Biochemist: How does a nanobody grip a surface where acidic and basic side chains mingle with small polar residues and loop backbone? That is the problem at this site on RecR, a bacterial recombination protein.

The target sequence is: MSWNYGARSCLICKDIKRDSSLICVVEDPADIYTFEKNSIFNGIYHVLGGLLSPLDGIGPEDINISTLINRLKTGDEIIIATNSSIEGETTSLYIAKLLGEKSINVTRLARGIPMGANLEYIDDATIQRAIEGRTAL

The starting nanobody, numbered sequentially rather than by an antibody scheme, is: EVQLVESGGGVVQPGGSLRLSCAASGSTFNIRAMAWYRQAPGKQRELVALIFSNGKIYSADSVKGRFTISRVNAKDTVYLQMNSLRPEDTALYYCYMKLGGSDDPREYWGQGTLVTVSS

Folding the sequences together gives this model.
Amino acid sequence: MSWNYGARSCLICKDIKRDSSLICVVEDPADIYTFEKNSIFNGIYHVLGGLLSPLDGIGPEDINISTLINRLKTGDEIIIATNSSIEGETTSLYIAKLLGEKSINVTRLARGIPMGANLEYIDDATIQRAIEGRTAL
Amino acid sequence: EVQLVESGGGVVQPGGSLRLSCAASGSTFNIRAMAWYRQAPGKQRELVALIFSNGKIYSADSVKGRFTISRVNAKDTVYLQMNSLRPEDTALYYCYMKLGGSDDPREYWGQGTLVTVSS
């Protein structure tokens, strides 16, 4: 049963014109606006309603992970779009591990240097991921 | 409007090998995944192996290490290399394709190719 703020606020998820086999996993409903304002994404969303935080006592049963697992079908892709915080990385790794042996394509947003960014103000993890994801010219 | 045509099935002895192929024709833009399913007599159809557009592969535990799915991007063709075949691999093997896009779901099935493993 899916009965959370994620399910209630996901009118986009019911749009038959969208690709329901491509699910963007976000922390909260406000993140949906970020993707929708440029009309570049034609999939649907899953709202977690929070992030895993062992220090704050927030575990998998406290957020919408089981409902995510239950909505997925063979051949679906999820794009994990949680932030780069410790909690966001913990959540993304947990979801990836949980789905690692299933017929689901688990992907994460590519990370890179923001346009116009000054490298000295960017965190080490973002720089490391940008180097790992470098492309030929 | 997509048509899937399987080939490569046949009769083989235990321990032998076969290579199945499936060619897609028609409008195949935005392929999400291609896969092989199989159905043995009296059993439910089961997913054998799947390859995603980004190259990620899933294989059922019963065939890991023995079967390898692969895809030729330029031809929209998927293969299943079956090694160390066992009698329990005897089944009708179906090609499967899932397309992304505006209409959901867009799934296509082939008619199947029979694989028989017997002495």

Structural biologist: Every structure here, and every gain, loss or lack of change, is a computational estimate rather than a measurement. Each mutant is compared with the template, the best design so far.

Biochemist: What do K56→N in CDR2 and D104→G in CDR3 do?

Structural biologist: K56 hydrogen-bonds to the target's I104 backbone, while D104 has no stable contact. Predicted binding is essentially unchanged, so the template stays. N56 bonds to target N105 instead, perhaps an even trade. G104 grazes target residues I16 to D19, and binder P105 settles against target S21.

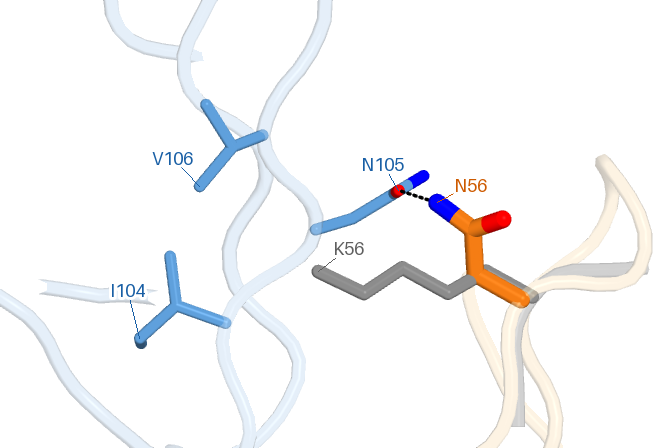
K56→N near target I104, N105 and V106, with the old side chain gray, the new one orange and target residues blue. These views use one predicted model apiece and draw its polar contacts as dashes; some don't hold up in repeat predictions, and the text doesn't count them.

Biochemist: And D104→G alone?

Structural biologist: Without that unengaged aspartate, the mutant ranks about the same and is set aside. Binder G101 gains a backbone hydrogen bond to target N42, and P105 meets target D19 and S21, apparently to little benefit.

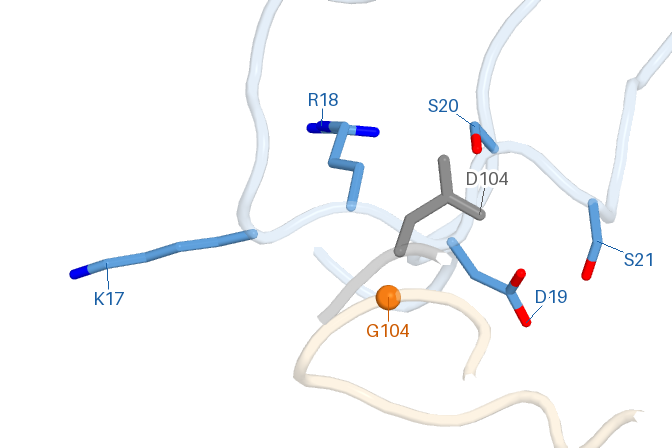
D104→G beside target residues K17 to S21.

Biochemist: Suppose D104→G comes with L50→M in CDR2?

Structural biologist: L50 only skims target T74 and G75. This mutant ranks higher and becomes the template. M50 fits against both residues, and the contacts with target N42 and S21 reappear. Since D104→G alone is neutral, methionine probably makes the difference, its flexible chain reaching where branched leucine falls short.

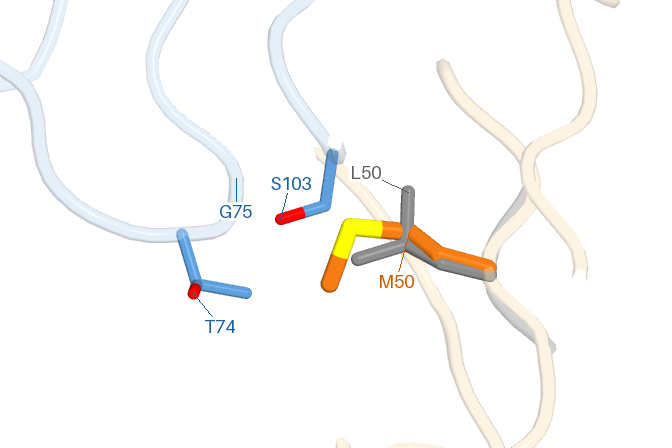
L50→M with target T74, G75 and S103.

Biochemist: What about S102→E in CDR3?

Structural biologist: S102 lightly brushes target K17, R18 and N42. Computed binding goes up, and E102 is kept. It brushes the same residues, so the contacts don't explain the gain, though attraction to the basic pair is possible.

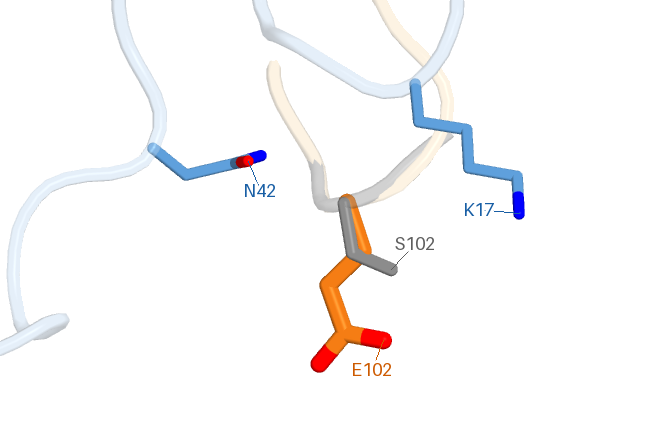
S102→E near target K17 and N42.

Biochemist: How do F52→L and P105→L fare together?

Structural biologist: F52, in CDR2, lies across target G75, S103, I104 and N105; P105, in CDR3, rests on target D19, S20 and S21. The mutant ranks far lower, and both originals stay. No reliable binding arrangement emerges. Losing either the flat ring or proline's rigidity could be responsible.

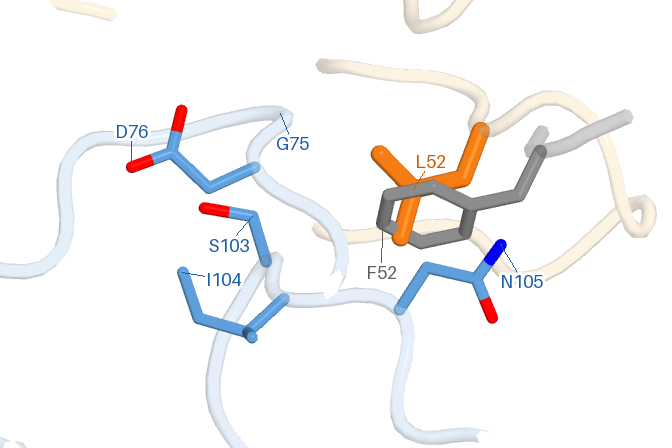
F52→L with target G75, D76 and S103 to N105.

Biochemist: And S53→G in CDR2 with D103→M in CDR3?

Structural biologist: S53 has no lasting contact, and D103 just reaches target I16 and K17. Predicted binding is improved, so both replacements enter the template. G53 remains unengaged, but M103 lies against target K17, and their backbones hydrogen-bond. Methionine plausibly suits the lysine's hydrocarbon stem, although the glycine may also contribute.

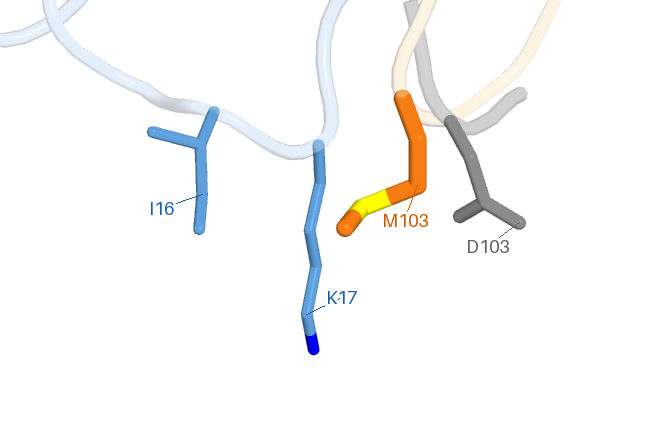
D103→M beside target I16 and K17.

Biochemist: What happens with F52→E and K98→H?

Structural biologist: F52 covers the patch around target G75 and I104. K98, in CDR3, hydrogen-bonds to the target's T74 backbone, leans on G75 and forms a salt bridge with D76. Computed binding goes down sharply, and the template stands. The mutant cannot be placed with confidence. Glutamate would bring charge into a packing site, and histidine is shorter than lysine and mostly neutral, so either could hurt.

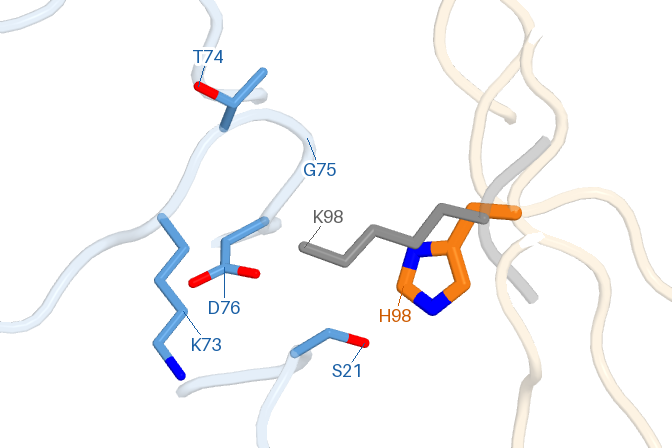
K98→H overlaid on the template's pose, with target S21 and K73 to D76.

Biochemist: What of R32→G in CDR1 with Y96→R in CDR3?

Structural biologist: R32 forms salt bridges with target D19 and E77, hydrogen-bonds to S21 and touches L22. Y96 only grazes target T74. This pair ranks far worse and is dropped. There is no dependable pose to inspect. Removing the arginine between two acids is a likely cause, but Y96→R cannot be excluded.

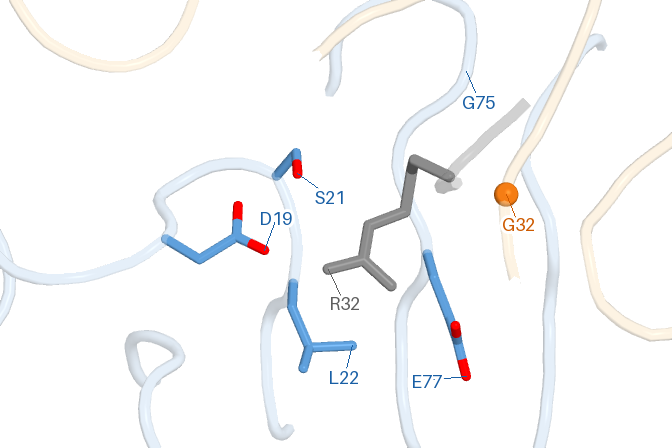
R32→G overlaid on the template's pose, with target D19, S21, L22 and E77.

Biochemist: What does M50→F do by itself?

Structural biologist: M50 sits against target T74 and G75. Predicted binding is greatly reduced, so methionine stays. No convincing complex is modelled. With leucine tolerated and methionine apparently preferred, a rigid ring may be too bulky here.

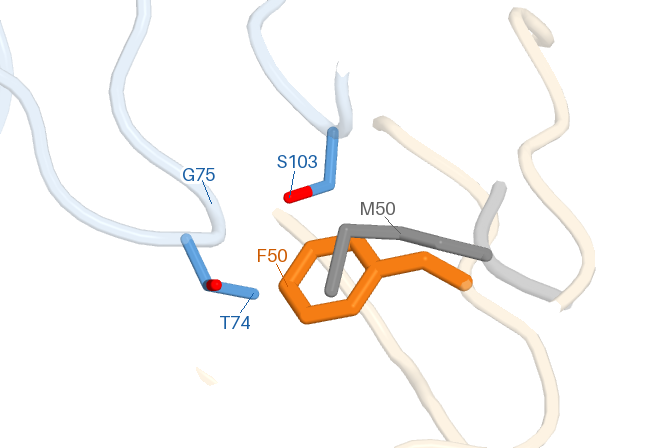
M50→F near target T74, G75 and S103.

Biochemist: And Y58→L in CDR2 with K98→T?

Structural biologist: Y58 lies along target E101, K102 and S103, while K98 holds target T74 to D76. The mutant ranks much lower, and neither replacement is kept. Both new side chains make only glancing contact, and the salt bridge disappears. Binder M50 shifts to target S103, and M103 loses its backbone bond. New contacts from binder N30 and Y96 seemingly cannot make up for the shorter side chains.

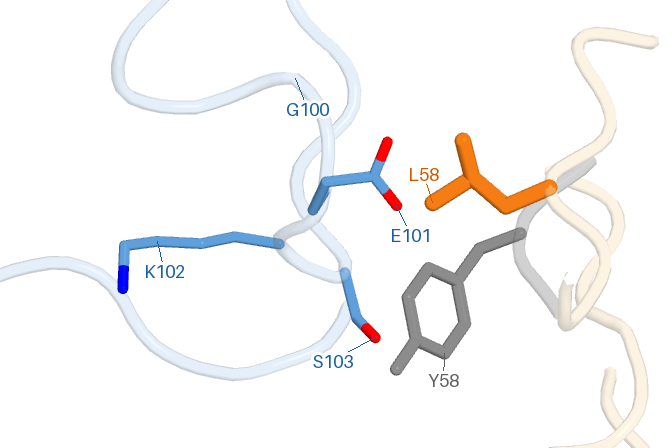
Y58→L alongside target G100 to S103.

Biochemist: What about two arginines, K98→R and P105→R?

Structural biologist: K98 pairs with target D76, and P105 rests on target S20 and S21. Computed binding goes down steeply, leaving the template as it is. R98 bonds to the target's G75 backbone, while R105 bonds to target S20 and takes over D76, but approaches the positive K73. Binder R32 loses its links to target S21 and E77, and M103 its backbone bond. Repulsion and disturbed neighbours probably outweigh the new bonds.

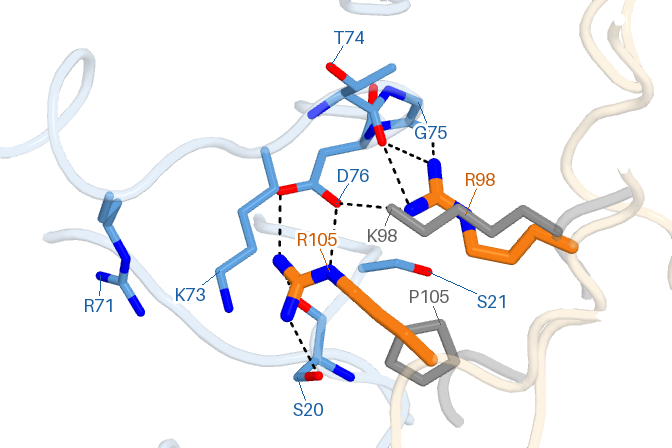
K98→R and P105→R with target S20, S21 and K73 to D76.

Biochemist: How about F52→I with Y58→W?

Structural biologist: The original rings together cover target G75 and E101 to N105. The mutant ranks much worse and is discarded. I52 retains target S103 to N105 but misses G75, as binder M50 and K98 now do, and W58 scarcely reaches target S103. Shape seems to matter beyond hydrophobicity, though the two effects cannot be separated.

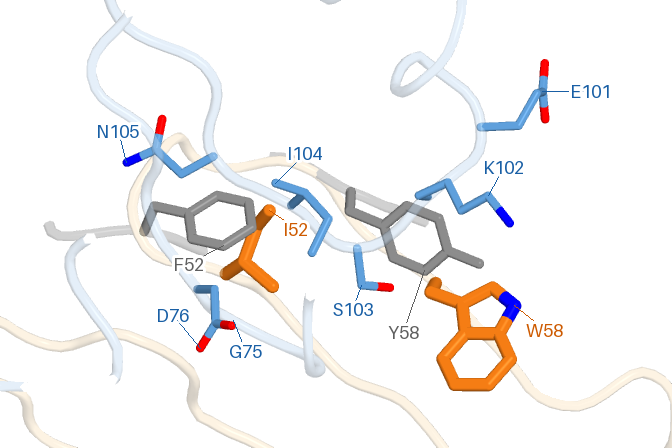
F52→I and Y58→W with target G75, D76 and E101 to N105.

Biochemist: What follows from G104→Y and P105→I?

Structural biologist: G104 skims target R18 to S20, and P105 contacts target S20 and S21. Predicted binding is strongly reduced, so the template is retained. Y104 reaches target I16 and I105 meets S21, yet binder R32 again loses target S21 and E77, and M103 its backbone bond. The glycine-proline pair may set a loop shape that supports those interactions.

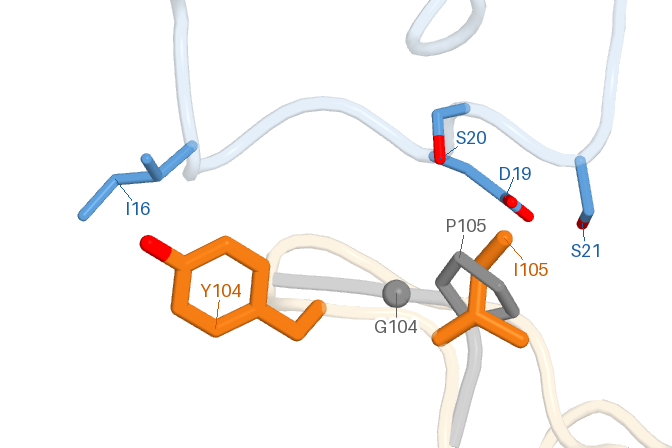
G104→Y and P105→I near target I16 and D19 to S21.

Biochemist: And restoring two starting residues, with E102→S and M103→D?

Structural biologist: E102 brushes target K17 and N42, while M103 holds K17 through side chain and backbone. The mutant ranks lower and is not adopted. The backbones of binder G101 and S102 bond to target N42, but D103 keeps only faint contact with K17. This suggests that E102 and M103 are useful as a pair, without showing each one's share.

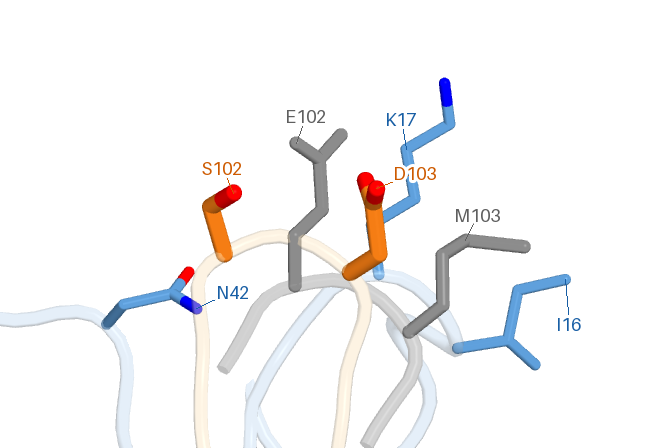
E102→S and M103→D with target I16, K17 and N42.

Biochemist: What does G104→T do alone?

Structural biologist: The glycine hardly touches target R18 to S20. Computed binding goes down with threonine, so G104 stays. T104 finds no stable partner, and binder M103 loses both its interactions with target K17. Aspartate is tolerated at 104 before M103 arrives, so glycine's flexibility may matter mainly for seating that neighbour.

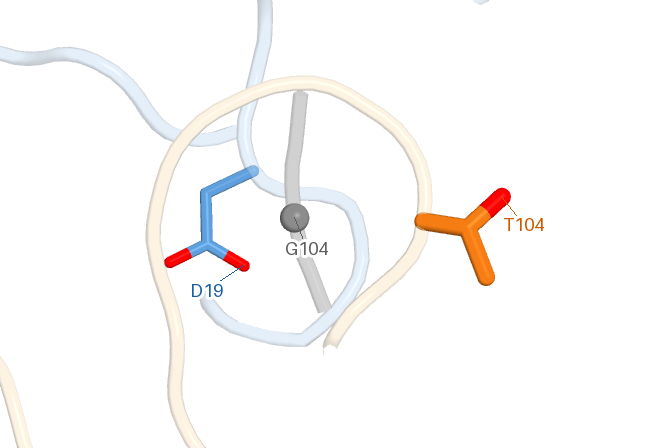
G104→T near target D19.

Biochemist: Which design ranks highest overall?

Structural biologist: The one carrying L50→M, S53→G, S102→E, D103→M and D104→G. It ranks far better than the start, and its predicted interface is moderately confident.

Its sequence is: EVQLVESGGGVVQPGGSLRLSCAASGSTFNIRAMAWYRQAPGKQRELVAMIFGNGKIYSADSVKGRFTISRVNAKDTVYLQMNSLRPEDTALYYCYMKLGGEMGPREYWGQGTLVTVSS

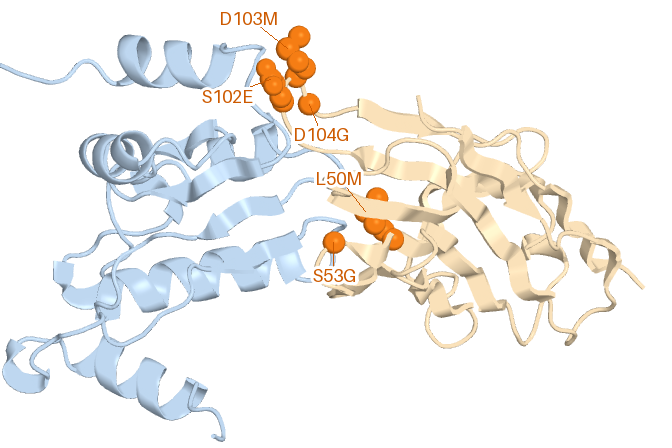
The final complex, with the target pale blue, the binder pale orange and side chains that differ from the start as orange spheres.

Biochemist: So what does this target want from a binder?

Structural biologist: The predictions favor long, positive side chains at its acids: R32 between target D19 and E77, and K98 at target D76. In CDR2 they favor flexible M50 against target T74 and G75, with the F52 and Y58 rings along target E101 to N105, where binder N54 and K56 add hydrogen bonds. In CDR3 they favor glutamate at 102, methionine at 103 against target K17, and then glycine and proline.

They disfavor a ring at 50 and threonine at 104. On the less direct evidence of paired replacements, they also argue against shortening R32 or K98, exchanging the rings at 52 and 58, or putting arginines at 98 and 105. New contacts appear to be worth little here when they displace established ones.